# Nanobody mutations at an interface with homogentisate 1,2-dioxygenase

The starting design is a nanobody that lays its CDR3 along a strand of homogentisate 1,2-dioxygenase from Acidilobus. All structures and outcomes here are computed predictions, with no experimental check.

Target sequence: MGGTSPPLGGGQISQKASPFRAGRRSEVFYGQGISVEVSRRRQGLPFMHRNMDADELIIRVSGWAKWETETGNFEVRARDAILIPRGIAHRPAEVNDDYLAVELKVSSTKLMPRTS

Starting nanobody: QVQLVESGGGPVEAGGSLRLSCAASGRTSSLIVMAWFRQAPGKEREFLSVLYWVTGDTSIADSVKGRFTMSRDPAKITVYLQMNGLKPEDTAVYYCAAQAGVFVLSVRRASVYNDWGQGTQVTVSS

Co-folded model of the target and the binder:
Amino acid sequence: MGGTSPPLGGGQISQKASPFRAGRRSEVFYGQGISVEVSRRRQGLPFMHRNMDADELIIRVSGWAKWETETGNFEVRARDAILIPRGIAHRPAEVNDDYLAVELKVSSTKLMPRTS
Amino acid sequence: QVQLVESGGGPVEAGGSLRLSCAASGRTSSLIVMAWFRQAPGKEREFLSVLYWVTGDTSIADSVKGRFTMSRDPAKITVYLQMNGLKPEDTAVYYCAAQAGVFVLSVRRASVYNDWGQGTQVTVSS
Repeated sequence: MGGTSPPLGGGQISQKASPFRAGRRSEVFYGQGISVEVSRRRQGLPFMHRNMDADELIIRVSGWAKWETETGNFEVRARDAILIPRGIAHRPAEVNDDYLAVELKVSSTKLMPRTS
Repeated sequence: QVQLVESGGGPVEAGGSLRLSCAASGRTSSLIVMAWFRQAPGKEREFLSVLYWVTGDTSIADSVKGRFTMSRDPAKITVYLQMNGLKPEDTAVYYCAAQAGVFVLSVRRASVYNDWGQGTQVTVSS
């Protein structure tokens, strides 16, 4: 039985959660009031959006995005993050070909920056 | 957005002290961070300190740690930069900046701030 993925025919492998997945978006975790997605190769969007139900924390793994929001414009580079509270209009106006991000959408609580 | 007004600059002798103020007004209910930067002639803006508005916690650049401290008065929606042990190389225009609503994690980069004051000159003579 052990660590070999054996007897399960088309056998599920416990190591399948990988950000290497092909495709532009994939929800990788969910729970009560939380969704975690991996997105890659995102195109810029022509319209702003508001998420009225959830705060969005977008962590950039690679590439860059230029965000347009109602409070200003922000270029977010790899190893950086942008927190967009619910109700704030936003769009990723420009992205590059190396775009990869983890996006958390949280409705169960309000996300706040912490220092310690 | 948030309007920011710096004050408290001026001439000061080397070794002296100065306290700068930055009063915020406008849409301050969504204020997240306020920061101090400075710019010497011919140089890029240099990060000095940031204050997280809700907690009052601060972070100070290594180059001025031990000499500069940042604080706030929440009732006046104002932050301060206390500058001690001033040196001629501290001569610069000092700017206040803020993020409100949207937060970008790299708070030490000037490019993540959209709200800026007009600056106050500090001149340290030897």

Numbering is sequential along each chain, without an antibody scheme. Binder F103 and L105 form backbone hydrogen bonds with target L83 and A81, while binder V102 and V104 cover target F74 and I82. Binder S106 and R109 engage target D80, and CDR1 and CDR2 reach the target's tail at P113 and T115.

Each variant is compared with the parent sequence, meaning the best design so far.

## 1. Y52W

Binder Y52, in CDR2, rests against target T115. Tryptophan here is predicted to be neutral and is not kept. It also reaches target R114, but binder F103 loses side-chain contact with target L83. A larger aromatic ring seems tolerated without adding anything.

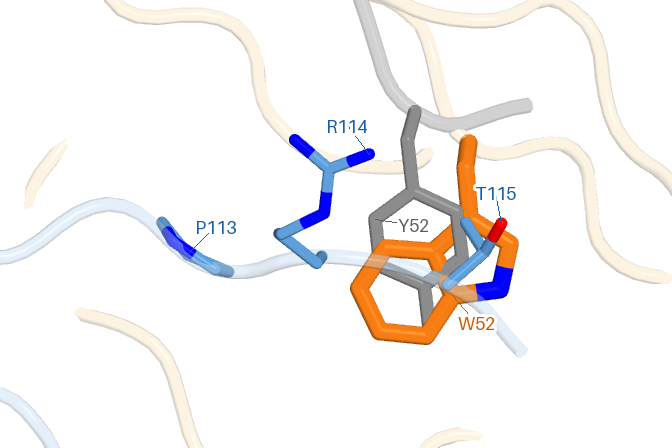
Y52W, with the old side chain gray, the new one orange, and target P113, R114 and T115 blue. These views use one predicted model apiece and draw its polar contacts as dashes; a bond that most other predictions lack is treated as absent in the text.

## 2. V33T

Binder V33, in CDR1, has no lasting contact with the target. The variant ranks better and becomes the parent sequence.

T33 makes no steady contact either, so the effect is probably indirect, perhaps through the seating of CDR2. There, Y52 now touches target R114, V54 meets target M112, and D57 trades a hydrogen bond with target T115 for a salt bridge with target R114.

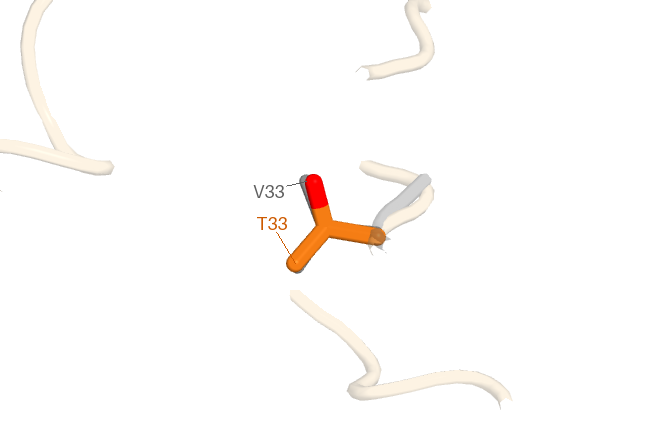
V33T, with no target residue near enough to draw.

## 3. I32T/V54E/V104I

Binder I32 touches target P113, binder V54 touches target M112, and binder V104 covers target F74, V76 and I82. Predicted affinity increases, and all three mutations carry forward.

T32 lets go of the target, and I104 retains target F74 and I82. E54 stays against target M112 and adds a salt bridge to target K110, while binder T58 and S59 pick up target T115. The new charge pair is a plausible source of the gain, but it is not tested alone.

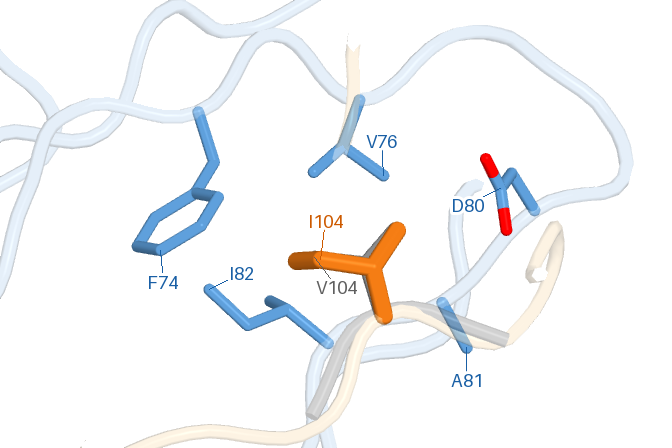
V104I beside target F74, V76 and I82.

## 4. F103Y

Binder F103 pairs with the backbone of target L83, its ring lying against target L83, P85 and P113. The mutation is predicted to be beneficial and joins the parent sequence.

Tyrosine preserves these contacts, and binder T55 now meets target P113. The hydroxyl shows no hydrogen bond to the target, so the contacts explain little of the gain.

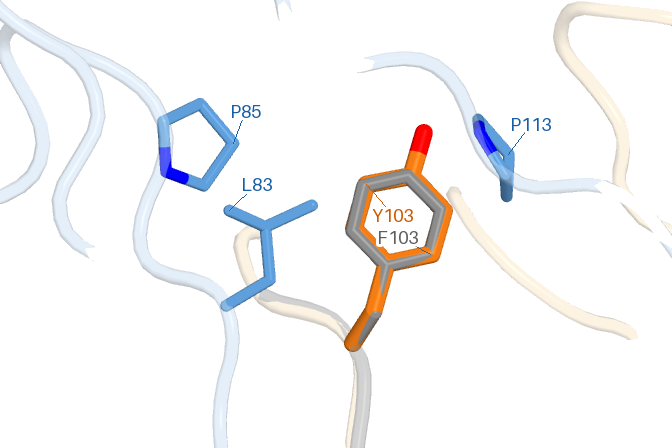
F103Y among target L83, P85 and P113.

## 5. Y103L/I104V/N114G

Binder Y103 spans target L83, P85 and P113, and binder I104 covers target F74 and I82. Binder N114, late in CDR3, touches target F74 and hydrogen-bonds to the backbone of target N73. The variant comes out far behind in the prediction.

L103 keeps the backbone pairing, but its side chain reaches only target P113. V104 regains target V76, and G114 loses the hydrogen bond. This variant alone cannot divide up the cost.

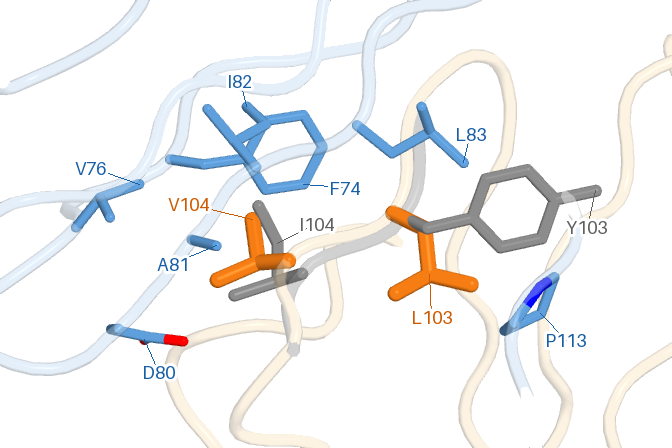
Y103L/I104V with target F74, V76, I82, L83 and P113.

## 6. Y103L

Only binder Y103 changes, the ring lying between the target's strand and tail. Predicted affinity decreases sharply.

Leucine again loses side-chain contact with target L83 and P85, and CDR2 loses contacts along the tail. This mutation suffices for a large loss, probably because leucine lacks the reach and flat face of an aromatic ring.

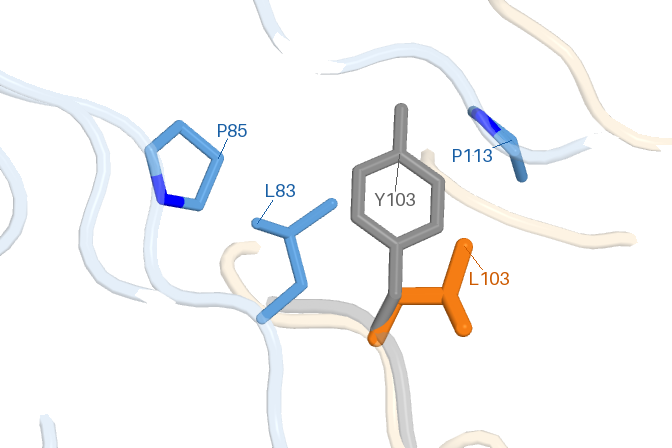
Y103L beside target L83, P85 and P113.

## 7. Y103F/L105I/N114F

Binder Y103 and L105 pair with the target strand, and binder N114 bonds to target N73. The predicted effect is strongly negative.

F103 and I105 keep their predecessors' contacts, while F114 gives up the hydrogen bond and lies over target T71, G72 and F74. Undoing F103Y probably accounts for part of the drop. The lost bond or the branching of isoleucine may add to it.

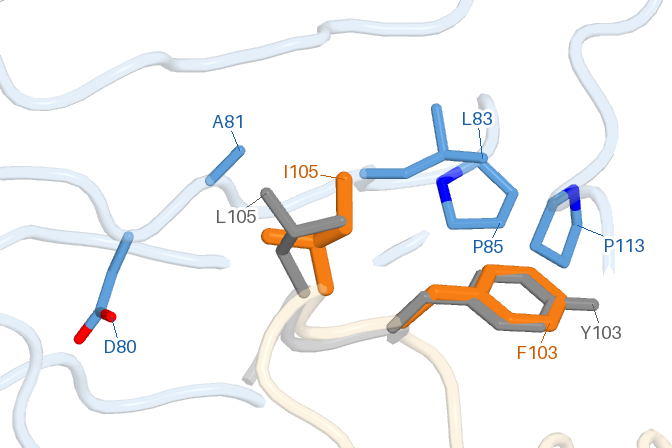
Y103F/L105I with target A81, L83, P85 and P113.

## 8. S30Y/Y52N/N114I

Binder S30, in CDR1, grazes target T71. Binder Y52 lies along target P113, R114 and T115, and binder N114 meets target N73 and F74. The variant ranks worse.

Y30 gains contact with target T71 and I88, but N52 only skims the tail, and the I114 side chain cannot hydrogen-bond. These losses may outweigh the added CDR1 contact.

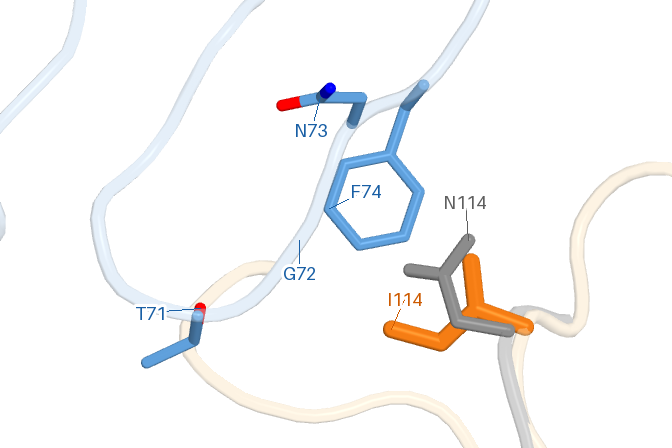
N114I near target T71, G72, N73 and F74.

## 9. T55F/G101S/R109D

Binder T55 touches target P113, and binder G101 sits loosely by target T71, P85 and I88. Binder R109 forms a salt bridge with target D80, close to the like charge of target R77. The combination is predicted to be strongly deleterious.

F55 shifts to target M112 and S101 hydrogen-bonds to target T71, but D109 has no stable partner. Losing the salt bridge is a likely cause, though it is not isolated.

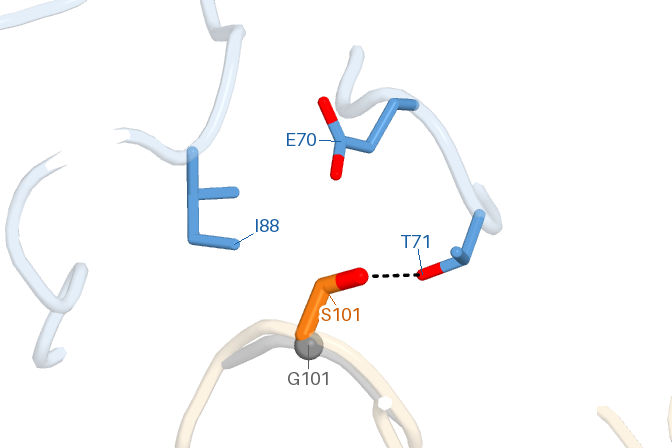
G101S beside target E70, T71 and I88.

## 10. V102A

Binder V102 sits in the hydrophobic patch of target F74, I82 and I84. Predicted affinity decreases. Alanine touches the same residues but presumably fills the space less well, and binder N114 loses contact with target F74.

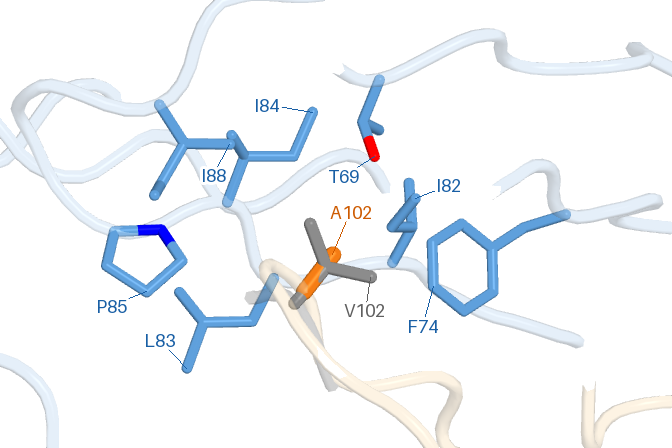
V102A against target F74, I82 and I84.

## 11. I104V

Binder I104 rests on target F74 and I82. The variant ranks about the same, so the parent sequence keeps isoleucine.

Valine reaches both residues, and the extra carbon seems dispensable. This suggests that the gain in variant 3 owes more to I32T, V54E or both.

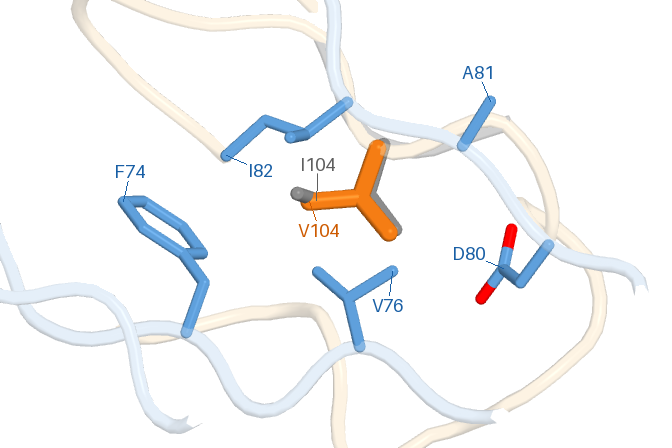
I104V with target F74, V76 and I82.

## 12. Y52H/S59Q/A100L

Binder Y52 and S59 contact the target's tail, and the backbone of binder A100 bonds to target T71. The variant comes out behind in the prediction.

Q59 and L100 preserve their contacts, while H52 no longer reaches target R114. The smaller ring may be responsible, and a new salt bridge from binder R27 to target E70 does not compensate.

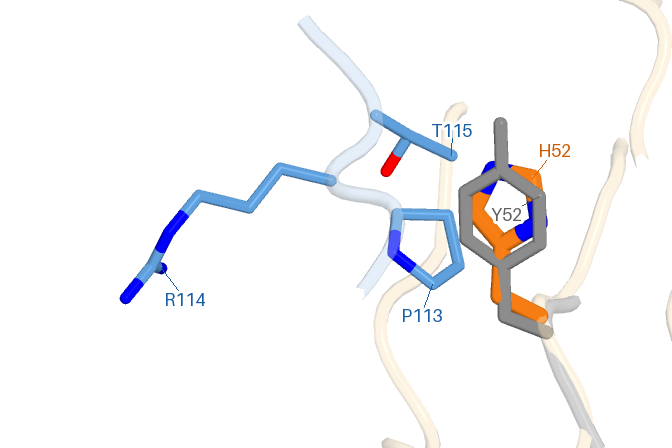
Y52H alongside target P113, R114 and T115.

## 13. Y52K

The ring of binder Y52 runs along target P113 to T115. With lysine, the design ranks far worse.

K52 loses target R114, and binder T55 and T58 also release the tail. A flexible chain probably supports this loop less well than a ring, and positive charge near target R114 may add a penalty.

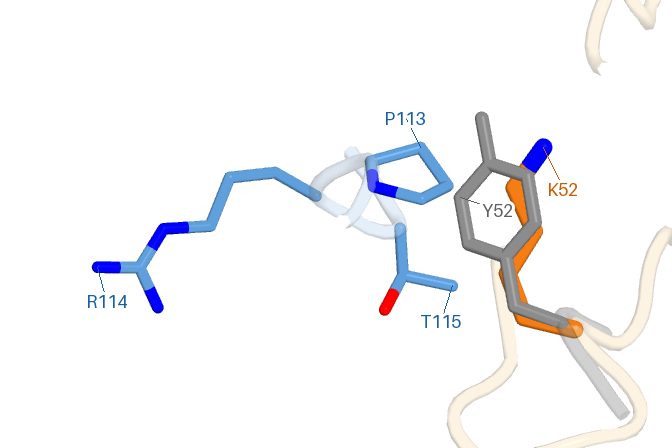
Y52K next to target P113, R114 and T115.

## 14. Y52H/Q99R/V102R

Binder Y52 lines the tail, binder Q99 brushes target F74, and binder V102 occupies the hydrophobic patch. Predicted affinity decreases steeply.

The nanobody cannot be placed reliably, so no new contacts can be read. One plausible cause is forcing a long, charged arginine among target F74, I82 and I84.

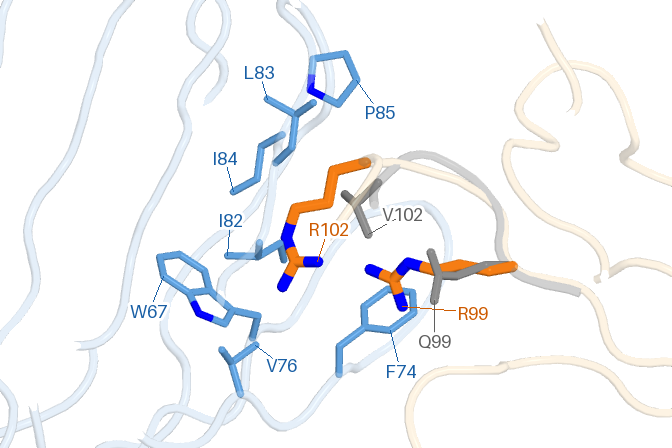
Q99R/V102R laid onto the pose of the parent sequence, near target F74, I82 and I84.

## 15. Y52E

Binder Y52, which touches target P113, R114 and T115, becomes an acid. The predicted effect is large and negative.

E52 retains only target T115 and forms no salt bridge with target R114. Since both charges fare badly and tryptophan is tolerated in the starting design, the site appears to need a broad aromatic surface.

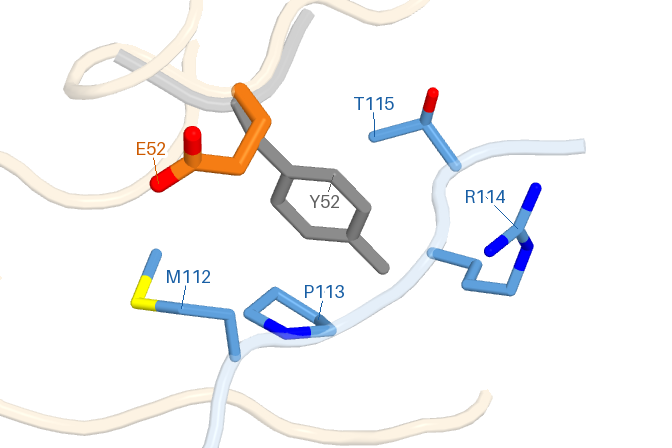
Y52E with target M112, P113, R114 and T115.

## 16. G101N/Y103T/N114G

Binder G101 lies lightly against target T71, P85 and I88, binder Y103 bridges strand and tail, and binder N114 bonds to target N73. The variant ranks much worse.

N101 settles against target T71 and I88, but the T103 side chain misses target L83 and P85, and G114 loses the hydrogen bond. The missing ring is a likely contributor, as with Y103L.

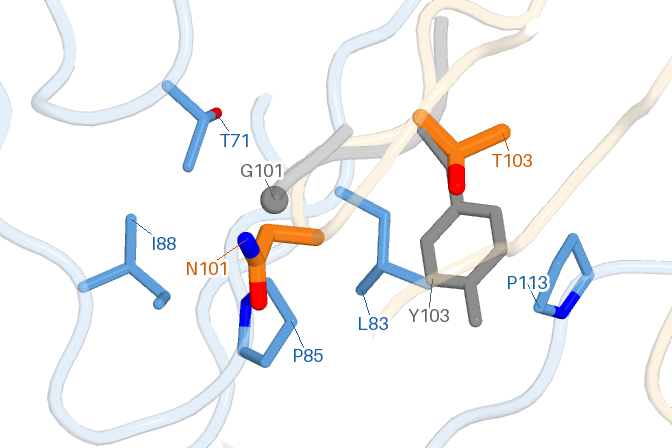
G101N/Y103T among target T71, L83, P85, I88 and P113.

## The resulting design

The best design is variant 4, carrying I32T/V33T/V54E/F103Y/V104I. It ranks far better than the start, and its interface is predicted with confidence.

Final sequence: QVQLVESGGGPVEAGGSLRLSCAASGRTSSLTTMAWFRQAPGKEREFLSVLYWETGDTSIADSVKGRFTMSRDPAKITVYLQMNGLKPEDTAVYYCAAQAGVYILSVRRASVYNDWGQGTQVTVSS

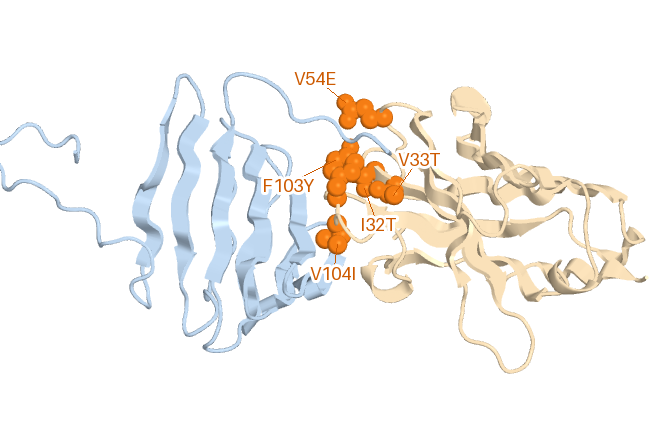
The final complex, with the target pale blue, the binder pale orange, and side chains that differ from the start as orange spheres.

## What this target wants

The predictions favor a CDR3 that pairs its backbone with target A81 and L83 and covers the patch around target F74 and I82. Valine suits binder position 102, and either valine or isoleucine suits 104. Large aromatic side chains are preferred at binder 103, where tyrosine leads, and at binder 52, along the target's tail.

Around this core, the favored design has threonine at binder 33, salt bridges from binder E54 and R109 to target K110 and D80, and a hydrogen bond from binder N114 to target N73. Those three polar contacts are tested only alongside other mutations.

The predictions argue against placing a charge at binder 52, removing the ring at 103 or shrinking 102. Extra contacts near target E70, T71 and I88 do not rescue variants that also disturb established parts of the interface.